The binder covers a surface of a GreA/GreB family elongation factor from a Bacteroidales bacterium that is made largely of loops, bordered by helices and strands. Exposed nonpolar side chains lie there among charged residues and backbone groups available for hydrogen bonding.

The target sequence is MSRGFVKEGDQEEVPMLTPRAYLPAGVENFVTSTGMQALKDEREALLTERKQYEGVDNNDARVNNNYLTAKLQQLEERIRTARVLDYDPQRQHDVAFGAVIQYKNLNNGQVAEYRIVGVDEANIMQGRISFISPLSKVLMNKKVGDVVTFNTPNGEVKMEILSIQ

The starting design, a minibinder of 89 residues, is SPKRAKELYKEFEKIAKEEGAPKKLLKFLRDLRKQVKDKDARKVLENIEKVLEEEEKKMKKRGEKKMKNPRVVKDVLDGFNSFLVTPLV

Backbone model:
Amino acid sequence: MSRGFVKEGDQEEVPMLTPRAYLPAGVENFVTSTGMQALKDEREALLTERKQYEGVDNNDARVNNNYLTAKLQQLEERIRTARVLDYDPQRQHDVAFGAVIQYKNLNNGQVAEYRIVGVDEANIMQGRISFISPLSKVLMNKKVGDVVTFNTPNGEVKMEILSIQ
Amino acid sequence: SPKRAKELYKEFEKIAKEEGAPKKLLKFLRDLRKQVKDKDARKVLENIEKVLEEEEKKMKKRGEKKMKNPRVVKDVLDGFNSFLVTPLV
Repeated sequence: MSRGFVKEGDQEEVPMLTPRAYLPAGVENFVTSTGMQALKDEREALLTERKQYEGVDNNDARVNNNYLTAKLQQLEERIRTARVLDYDPQRQHDVAFGAVIQYKNLNNGQVAEYRIVGVDEANIMQGRISFISPLSKVLMNKKVGDVVTFNTPNGEVKMEILSIQ
Repeated sequence: SPKRAKELYKEFEKIAKEEGAPKKLLKFLRDLRKQVKDKDARKVLENIEKVLEEEEKKMKKRGEKKMKNPRVVKDVLDGFNSFLVTPLV
């Protein structure tokens, strides 16, 4: 069939993609409701961008279309596997997925605040850490007032949980 | 630690806006990769490096001194954020 033709430039037209945020095999793809909406918004943005090359017959348009298609494939898998889970502070009191945790570093007296979120939602500059991070793992299931020890190669860091929301 | 990761991101982002950013970022990532043992984390860094290598090549063709393609800038910054928020840093 004519559709069996190898697409022109396939071996050179799919640019190297930076992988989406790492999610280990066998780990559930938890997302917050805001995170699910962000994935859907990203999908719409990529579809809109790809539409700009619809009907454009040149090599540059083909390369961009292939790139955006590959990005959409990665994103569609994240949307398909997403399990929406939000923290409900009226029913939950321990650290869990979606919670905002404020803690005091007892070594230096500094207070820090982080939200535990899905891997695609993590952003270090906005104070969002993924639920698979080492910090998230030591905080998980803890209560306000708990003192948690975080062991690093440079020594122990003691943290007192001040609030969970 | 999240504090160290935040410092690394700020430094990376600052370099991304400089003249000759791809070469500087490639050196930054290659030095960092020497400290990373995890195979998957190393692959994330390698993929960012390949994107930067391609961008450097394109910038030389265009006579550009700074990274101007917003797609490439976003992909590189998102990729580095993804590396920093893995359980391996």

All structures and outcomes here come from computation, with no affinity ever measured. Each new design is made from the working design, the best so far, and compared with it. Mutations always refer to the binder.

Which bin does the prediction put R71S in: stronger binder, weaker binder, or no change? Weaker binder. In the binder's fourth helix, Arg71 forms a salt bridge with the target's Glu49, hydrogen bonds to its Asn64 and lies against its Tyr67. With serine, the complex cannot be modelled reliably. A short, neutral side chain probably cannot stand in for the reach and charge of arginine, and Arg71 stays.

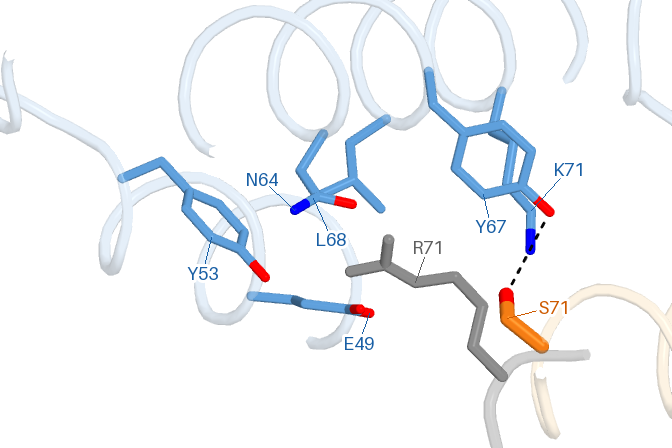
R71S, with the old side chain in gray, the new one in orange, and target residues including Glu49, Asn64 and Tyr67 in blue. In every panel, a dashed line is a polar contact in that particular model; a bond that most other predictions lack is treated as absent in the text.

Is predicted binding increased, decreased, or unchanged by A5R? Essentially unchanged. Ala5, in the first helix, touches the target's Ile124, and arginine does the same. Elsewhere, the binder's Asp75 gains contact with the target's Thr18. The longer side chain seems to be accommodated without finding a partner for its charge, so the working design keeps alanine.

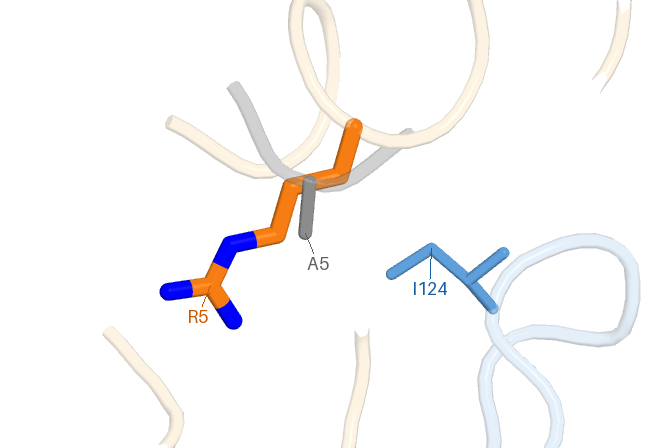
A5R beside the target's Ile124.

Does P2V+E54L rate as positive, negative, or null for predicted affinity? Null, most likely. At the start of the first helix, Pro2 rests on the target's Tyr114 and Leu135; valine keeps Tyr114 and trades Leu135 for Ile124. In the third helix, Glu54 has no lasting target contact, and leucine only grazes the target's Met16. The binder's Val51 also picks up the target's Thr18. These exchanges of nonpolar contacts appear to add little overall, and neither mutation is kept.

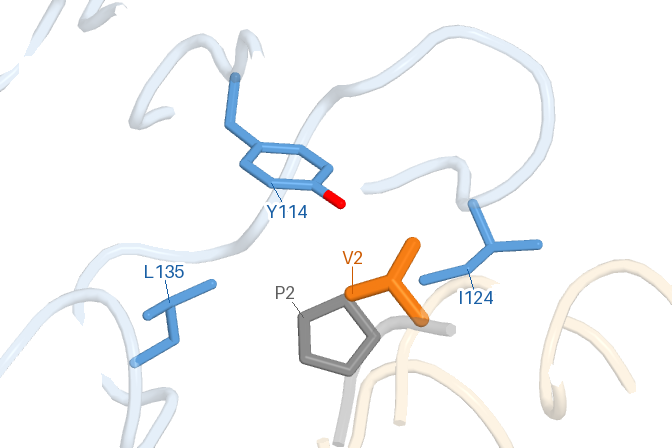
P2V with the target's Tyr114, Ile124 and Leu135.

If D75E goes into the binder, is the modelled complex more or less stable? About equally stable. Asp75, in the fourth helix, makes a salt bridge with the target's Lys71 and a hydrogen bond to its Tyr67. Glutamate preserves both, touches the target's Leu17, and hydrogen bonds to Thr18 and its backbone. The extra contacts bring no clear gain, perhaps because holding a more flexible side chain in place has a cost. Aspartate remains.

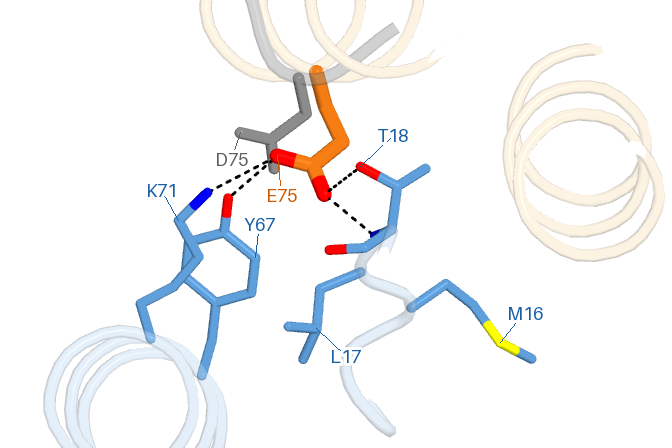
D75E among the target's Leu17, Thr18, Tyr67 and Lys71.

Is V85T predicted to strengthen binding? Yes, likely. Val85, late in the fourth helix, touches the target's Ala122 and forms a backbone hydrogen bond with its Ser130. Threonine retains both and extends its contact to Asn123 and Ile124, while the binder's Asp75 gains a hydrogen bond to the backbone of the target's Thr18. Threonine has the branched shape of valine with a hydroxyl in place of one methyl, which may suit this partly polar loop. V85T enters the working design.

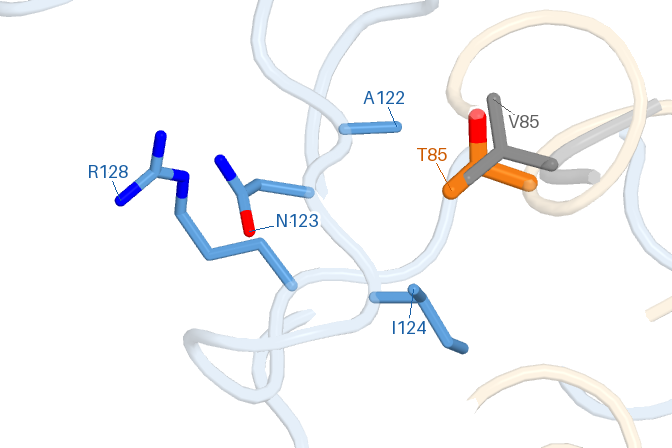
V85T next to the target's Ala122, Asn123 and Ile124.

Does the R62L variant retain less predicted affinity than the working design? No, it retains about the same. Arg62, in the third helix, forms a salt bridge with the target's Glu13, whereas leucine makes no consistent contact. That charge pair apparently contributes little, as is common for salt bridges exposed to water. With nothing gained, Arg62 is retained.

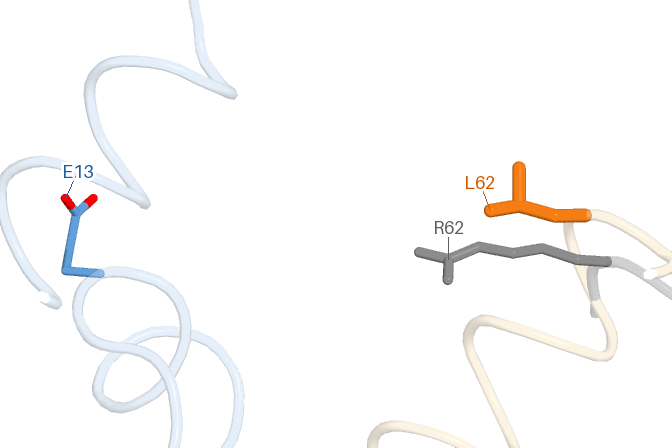
R62L and the target's Glu13.

Does the prediction sort G79E as a stronger binder, a weaker binder, or no change? A much weaker binder. Gly79, in the fourth helix, just brushes the target's Thr18, and the glutamate design yields no dependable arrangement of the complex. Glycine probably lets the helix approach the target closely, leaving no room for a long, charged side chain. Glycine stays.

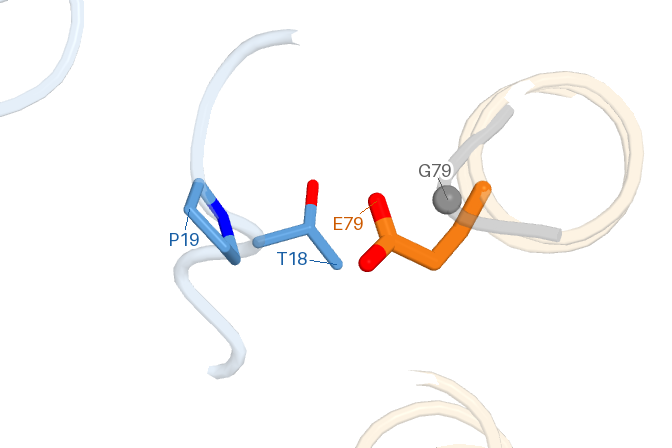
G79E near the target's Thr18 and Pro19.

How is the effect of A41G+E54D on predicted binding classified: increased, decreased, or unchanged? Increased. Both positions are in the third helix. Neither alanine nor glycine at 41 makes steady contact with the target, but Asp54 settles against the target's Met16, which Glu54 does not. Meanwhile, the binder's Asp75 loses its hydrogen bond to the target's Tyr67. The shorter acid may fit better beside Met16, though the contacts do not fully explain the gain and neither mutation is tried alone. Both are carried forward.

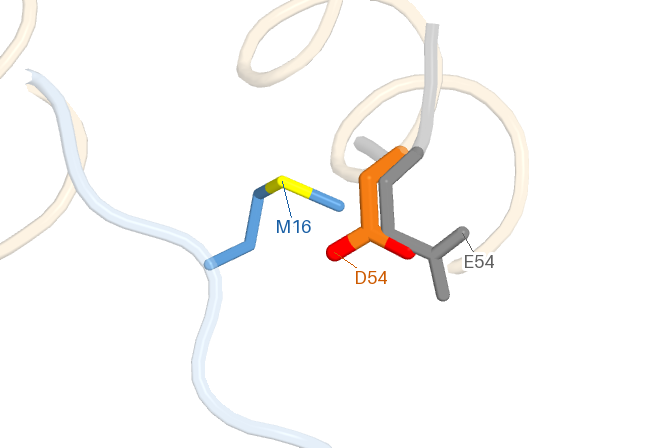
E54D beside the target's Met16.

Is V51F+D75F positive, negative, or null for computed affinity? Strongly negative, most likely. In the working design, Val51 of the third helix nestles against the target's Met16, Leu17 and Thr18, while Asp75 hydrogen bonds to Thr18 and pairs with the target's Lys71. With both phenylalanines, the binder cannot be placed with confidence. Two large rings may crowd the same loop, and the charge that pairs with Lys71 is gone. Either mutation could be responsible, and both are dropped.

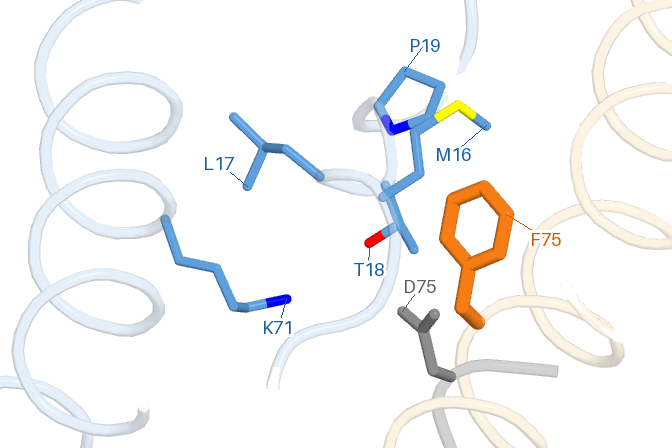
D75F with the target's Met16 to Pro19 and Lys71.

With V51E+T85S in the binder, is the predicted complex more or less stable? Far less stable. Val51 contacts the target's loop from Met16 to Thr18, and Thr85 contacts its loop from Ala122 to Ile124 and bonds to Ser130. No reliable model shows what the replacements touch. Glutamate brings charge to a largely nonpolar contact, and serine lacks threonine's methyl group; either or both could account for the loss. The working design is unchanged.

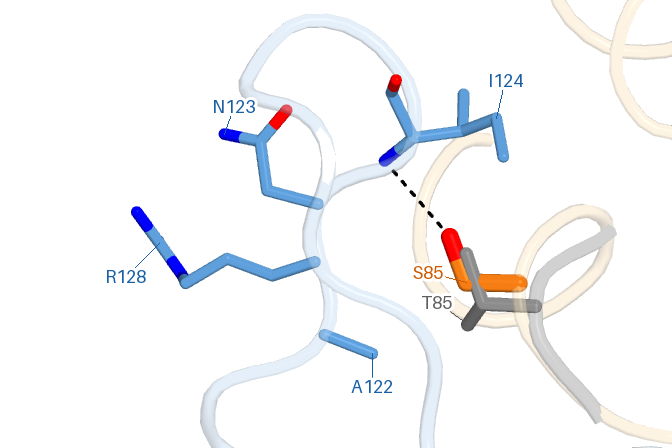
T85S by the target's Ala122, Asn123 and Ile124.

Is N47T+N81Y expected to strengthen binding? No, it probably weakens it greatly. Asn47, in the third helix, lies against the target's Pro19. Asn81, in the fourth, hydrogen bonds to the backbone of the target's Ala122 and Ile124. The mutant has no trustworthy modelled interface. A small amide can both donate and accept hydrogen bonds at close range, a job that bulky tyrosine is unlikely to take over, although a share of the loss may belong to N47T. Both asparagines stay.

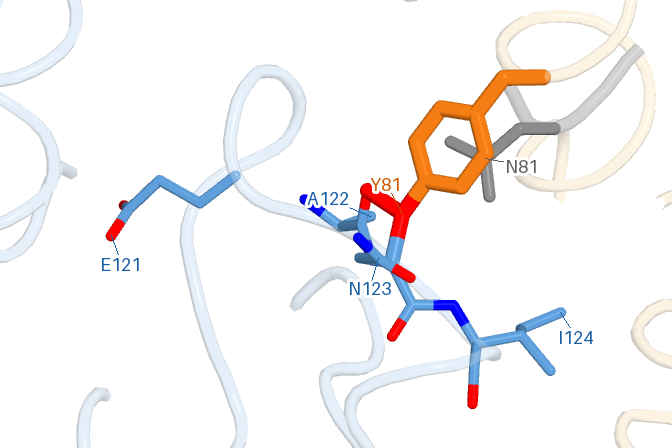
N81Y with the target's loop from Glu121 to Ile124.

Does the P2E variant hold less computed affinity than the working design? Yes, it holds less. Pro2 touches the target's Tyr114 and Leu135, and glutamate keeps only Tyr114. The earlier design with valine also gives up Leu135, but it gains Ile124 and comes out level. Together these suggest that a compact, nonpolar residue suits this hydrophobic patch better than a charged one. Proline is kept.

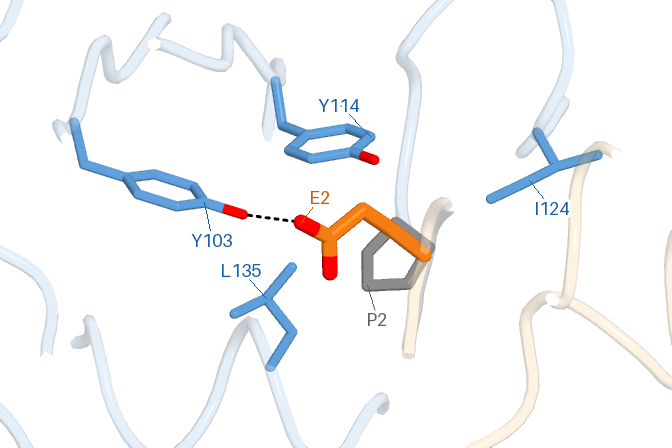
P2E among the target's Tyr103, Tyr114, Ile124 and Leu135.

Where does K10H+D40N fall in the predictions: stronger binder, weaker binder, or no change? Weaker binder. Lys10, in the first helix, lies along the target's Met125, a contact that histidine loses. In the third helix, Asp40 touches and hydrogen bonds to the target's Tyr22, and asparagine does both too. The visible loss is at position 10, but a neutral amide may also accept the tyrosine's hydrogen bond less well than a carboxylate. The effects cannot be separated, and neither mutation is adopted.

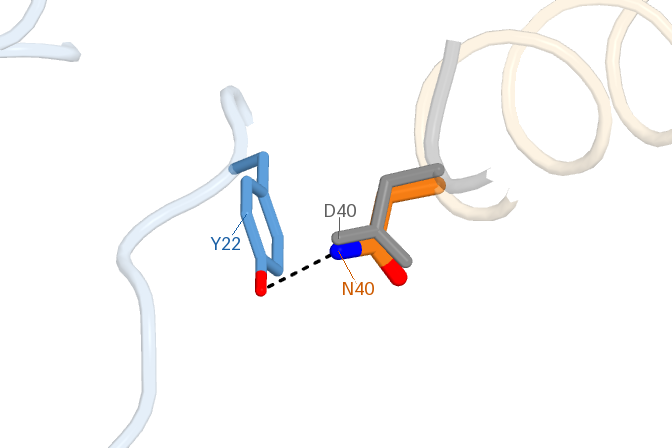
D40N beside the target's Tyr22.

Does P87F leave predicted binding increased, decreased, or unchanged? Greatly increased. Pro87, at the end of the fourth helix, has only a glancing contact with the target's Pro134, while phenylalanine lies against the target's Tyr22. Farther away, the binder's Lys58 and Asn69 gain hydrogen bonds to the backbone of the target's Val14 and Glu13, respectively. The binder's Lys50 gains contact with the target's Met16, as Val51 lets go of Met16 and Leu17. The meeting of two aromatic rings is a plausible source of the gain, and the distant changes suggest that the binder also settles differently. P87F joins the working design.

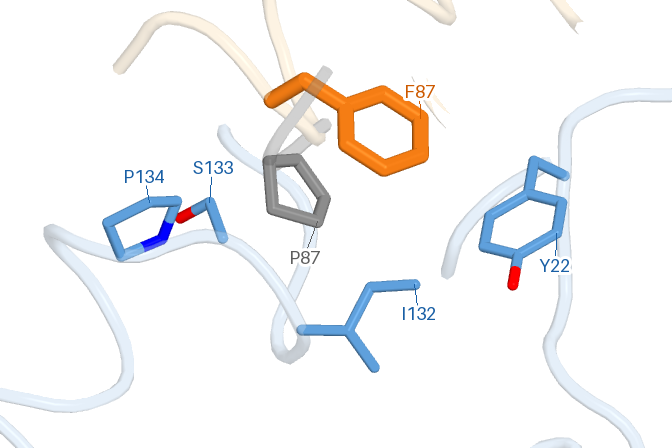
P87F with the target's Tyr22, Ile132, Ser133 and Pro134.

For predicted affinity, does R62T+T85E rate as positive, negative, or null? Negative, most likely. Arg62 now only skims the target's Glu13, and threonine there has no stable contact. Glu85 still touches the target's Ala122, but replaces Thr85's close fit against Asn123 and Ile124 with a hydrogen bond to the Ile124 backbone; it also bonds to the Ser130 backbone. Elsewhere, the binder's Ala5 and Tyr9 lose the target's Ile124 and Lys50 loses its Met16, while the binder's Pro2, Val51 and Thr86 gain contact with Ile124, Met16 and Tyr22, respectively. Since R62L makes little difference earlier, T85E is the likelier cause, though it is not isolated. Neither is kept.

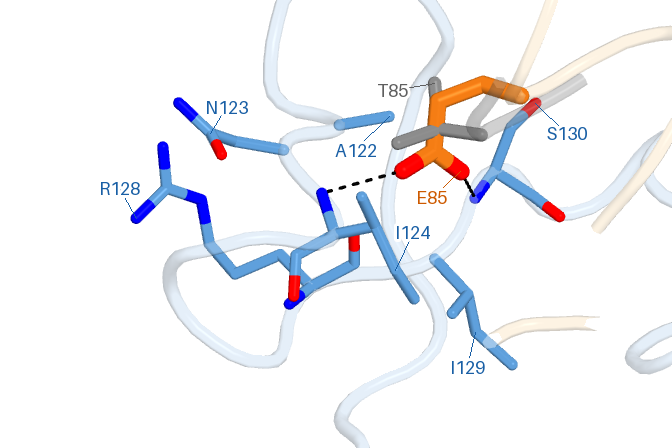
T85E among the target's Ala122 to Ile124 and Arg128 to Ser130.

The best design overall carries A41G+E54D+V85T+P87F. It has a confidently modelled interface and is predicted to bind far better than the starting design.

Its sequence is SPKRAKELYKEFEKIAKEEGAPKKLLKFLRDLRKQVKDKDGRKVLENIEKVLEDEEKKMKKRGEKKMKNPRVVKDVLDGFNSFLTTFLV

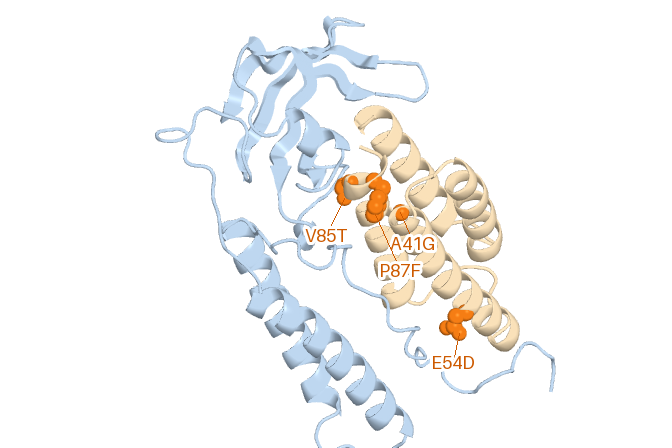
The whole final complex, with the target in pale blue, the binder in pale orange, and side chains that differ from the start as orange spheres.

The predictions favor a binder whose fourth helix carries much of the interface. They favor a long, positive side chain at 71 for the target's Glu49, Asn64 and Tyr67, glycine at 79 next to its Thr18, threonine at 85 against its loop from Ala122 to Ile124, and an aromatic ring at 87 against its Tyr22. Either acid serves at 75, opposite the target's Lys71. In the first helix, a compact nonpolar residue at 2 suits the patch around the target's Tyr114. On the less certain evidence of paired mutations, they also favor Lys10, Asp40, Asn47, Val51 and Asn81, along with Gly41 and Asp54 together. Positions 5 and 62 tolerate the single substitutions tried.

The predictions argue against shortening Arg71 to serine, against glutamate at 2, 79 and probably 85, and, more tentatively, against large rings at 51, 75 or 81. They also show that an extra hydrogen bond or a salt bridge need not improve a design: on this surface, fit appears to matter more than the number of contacts.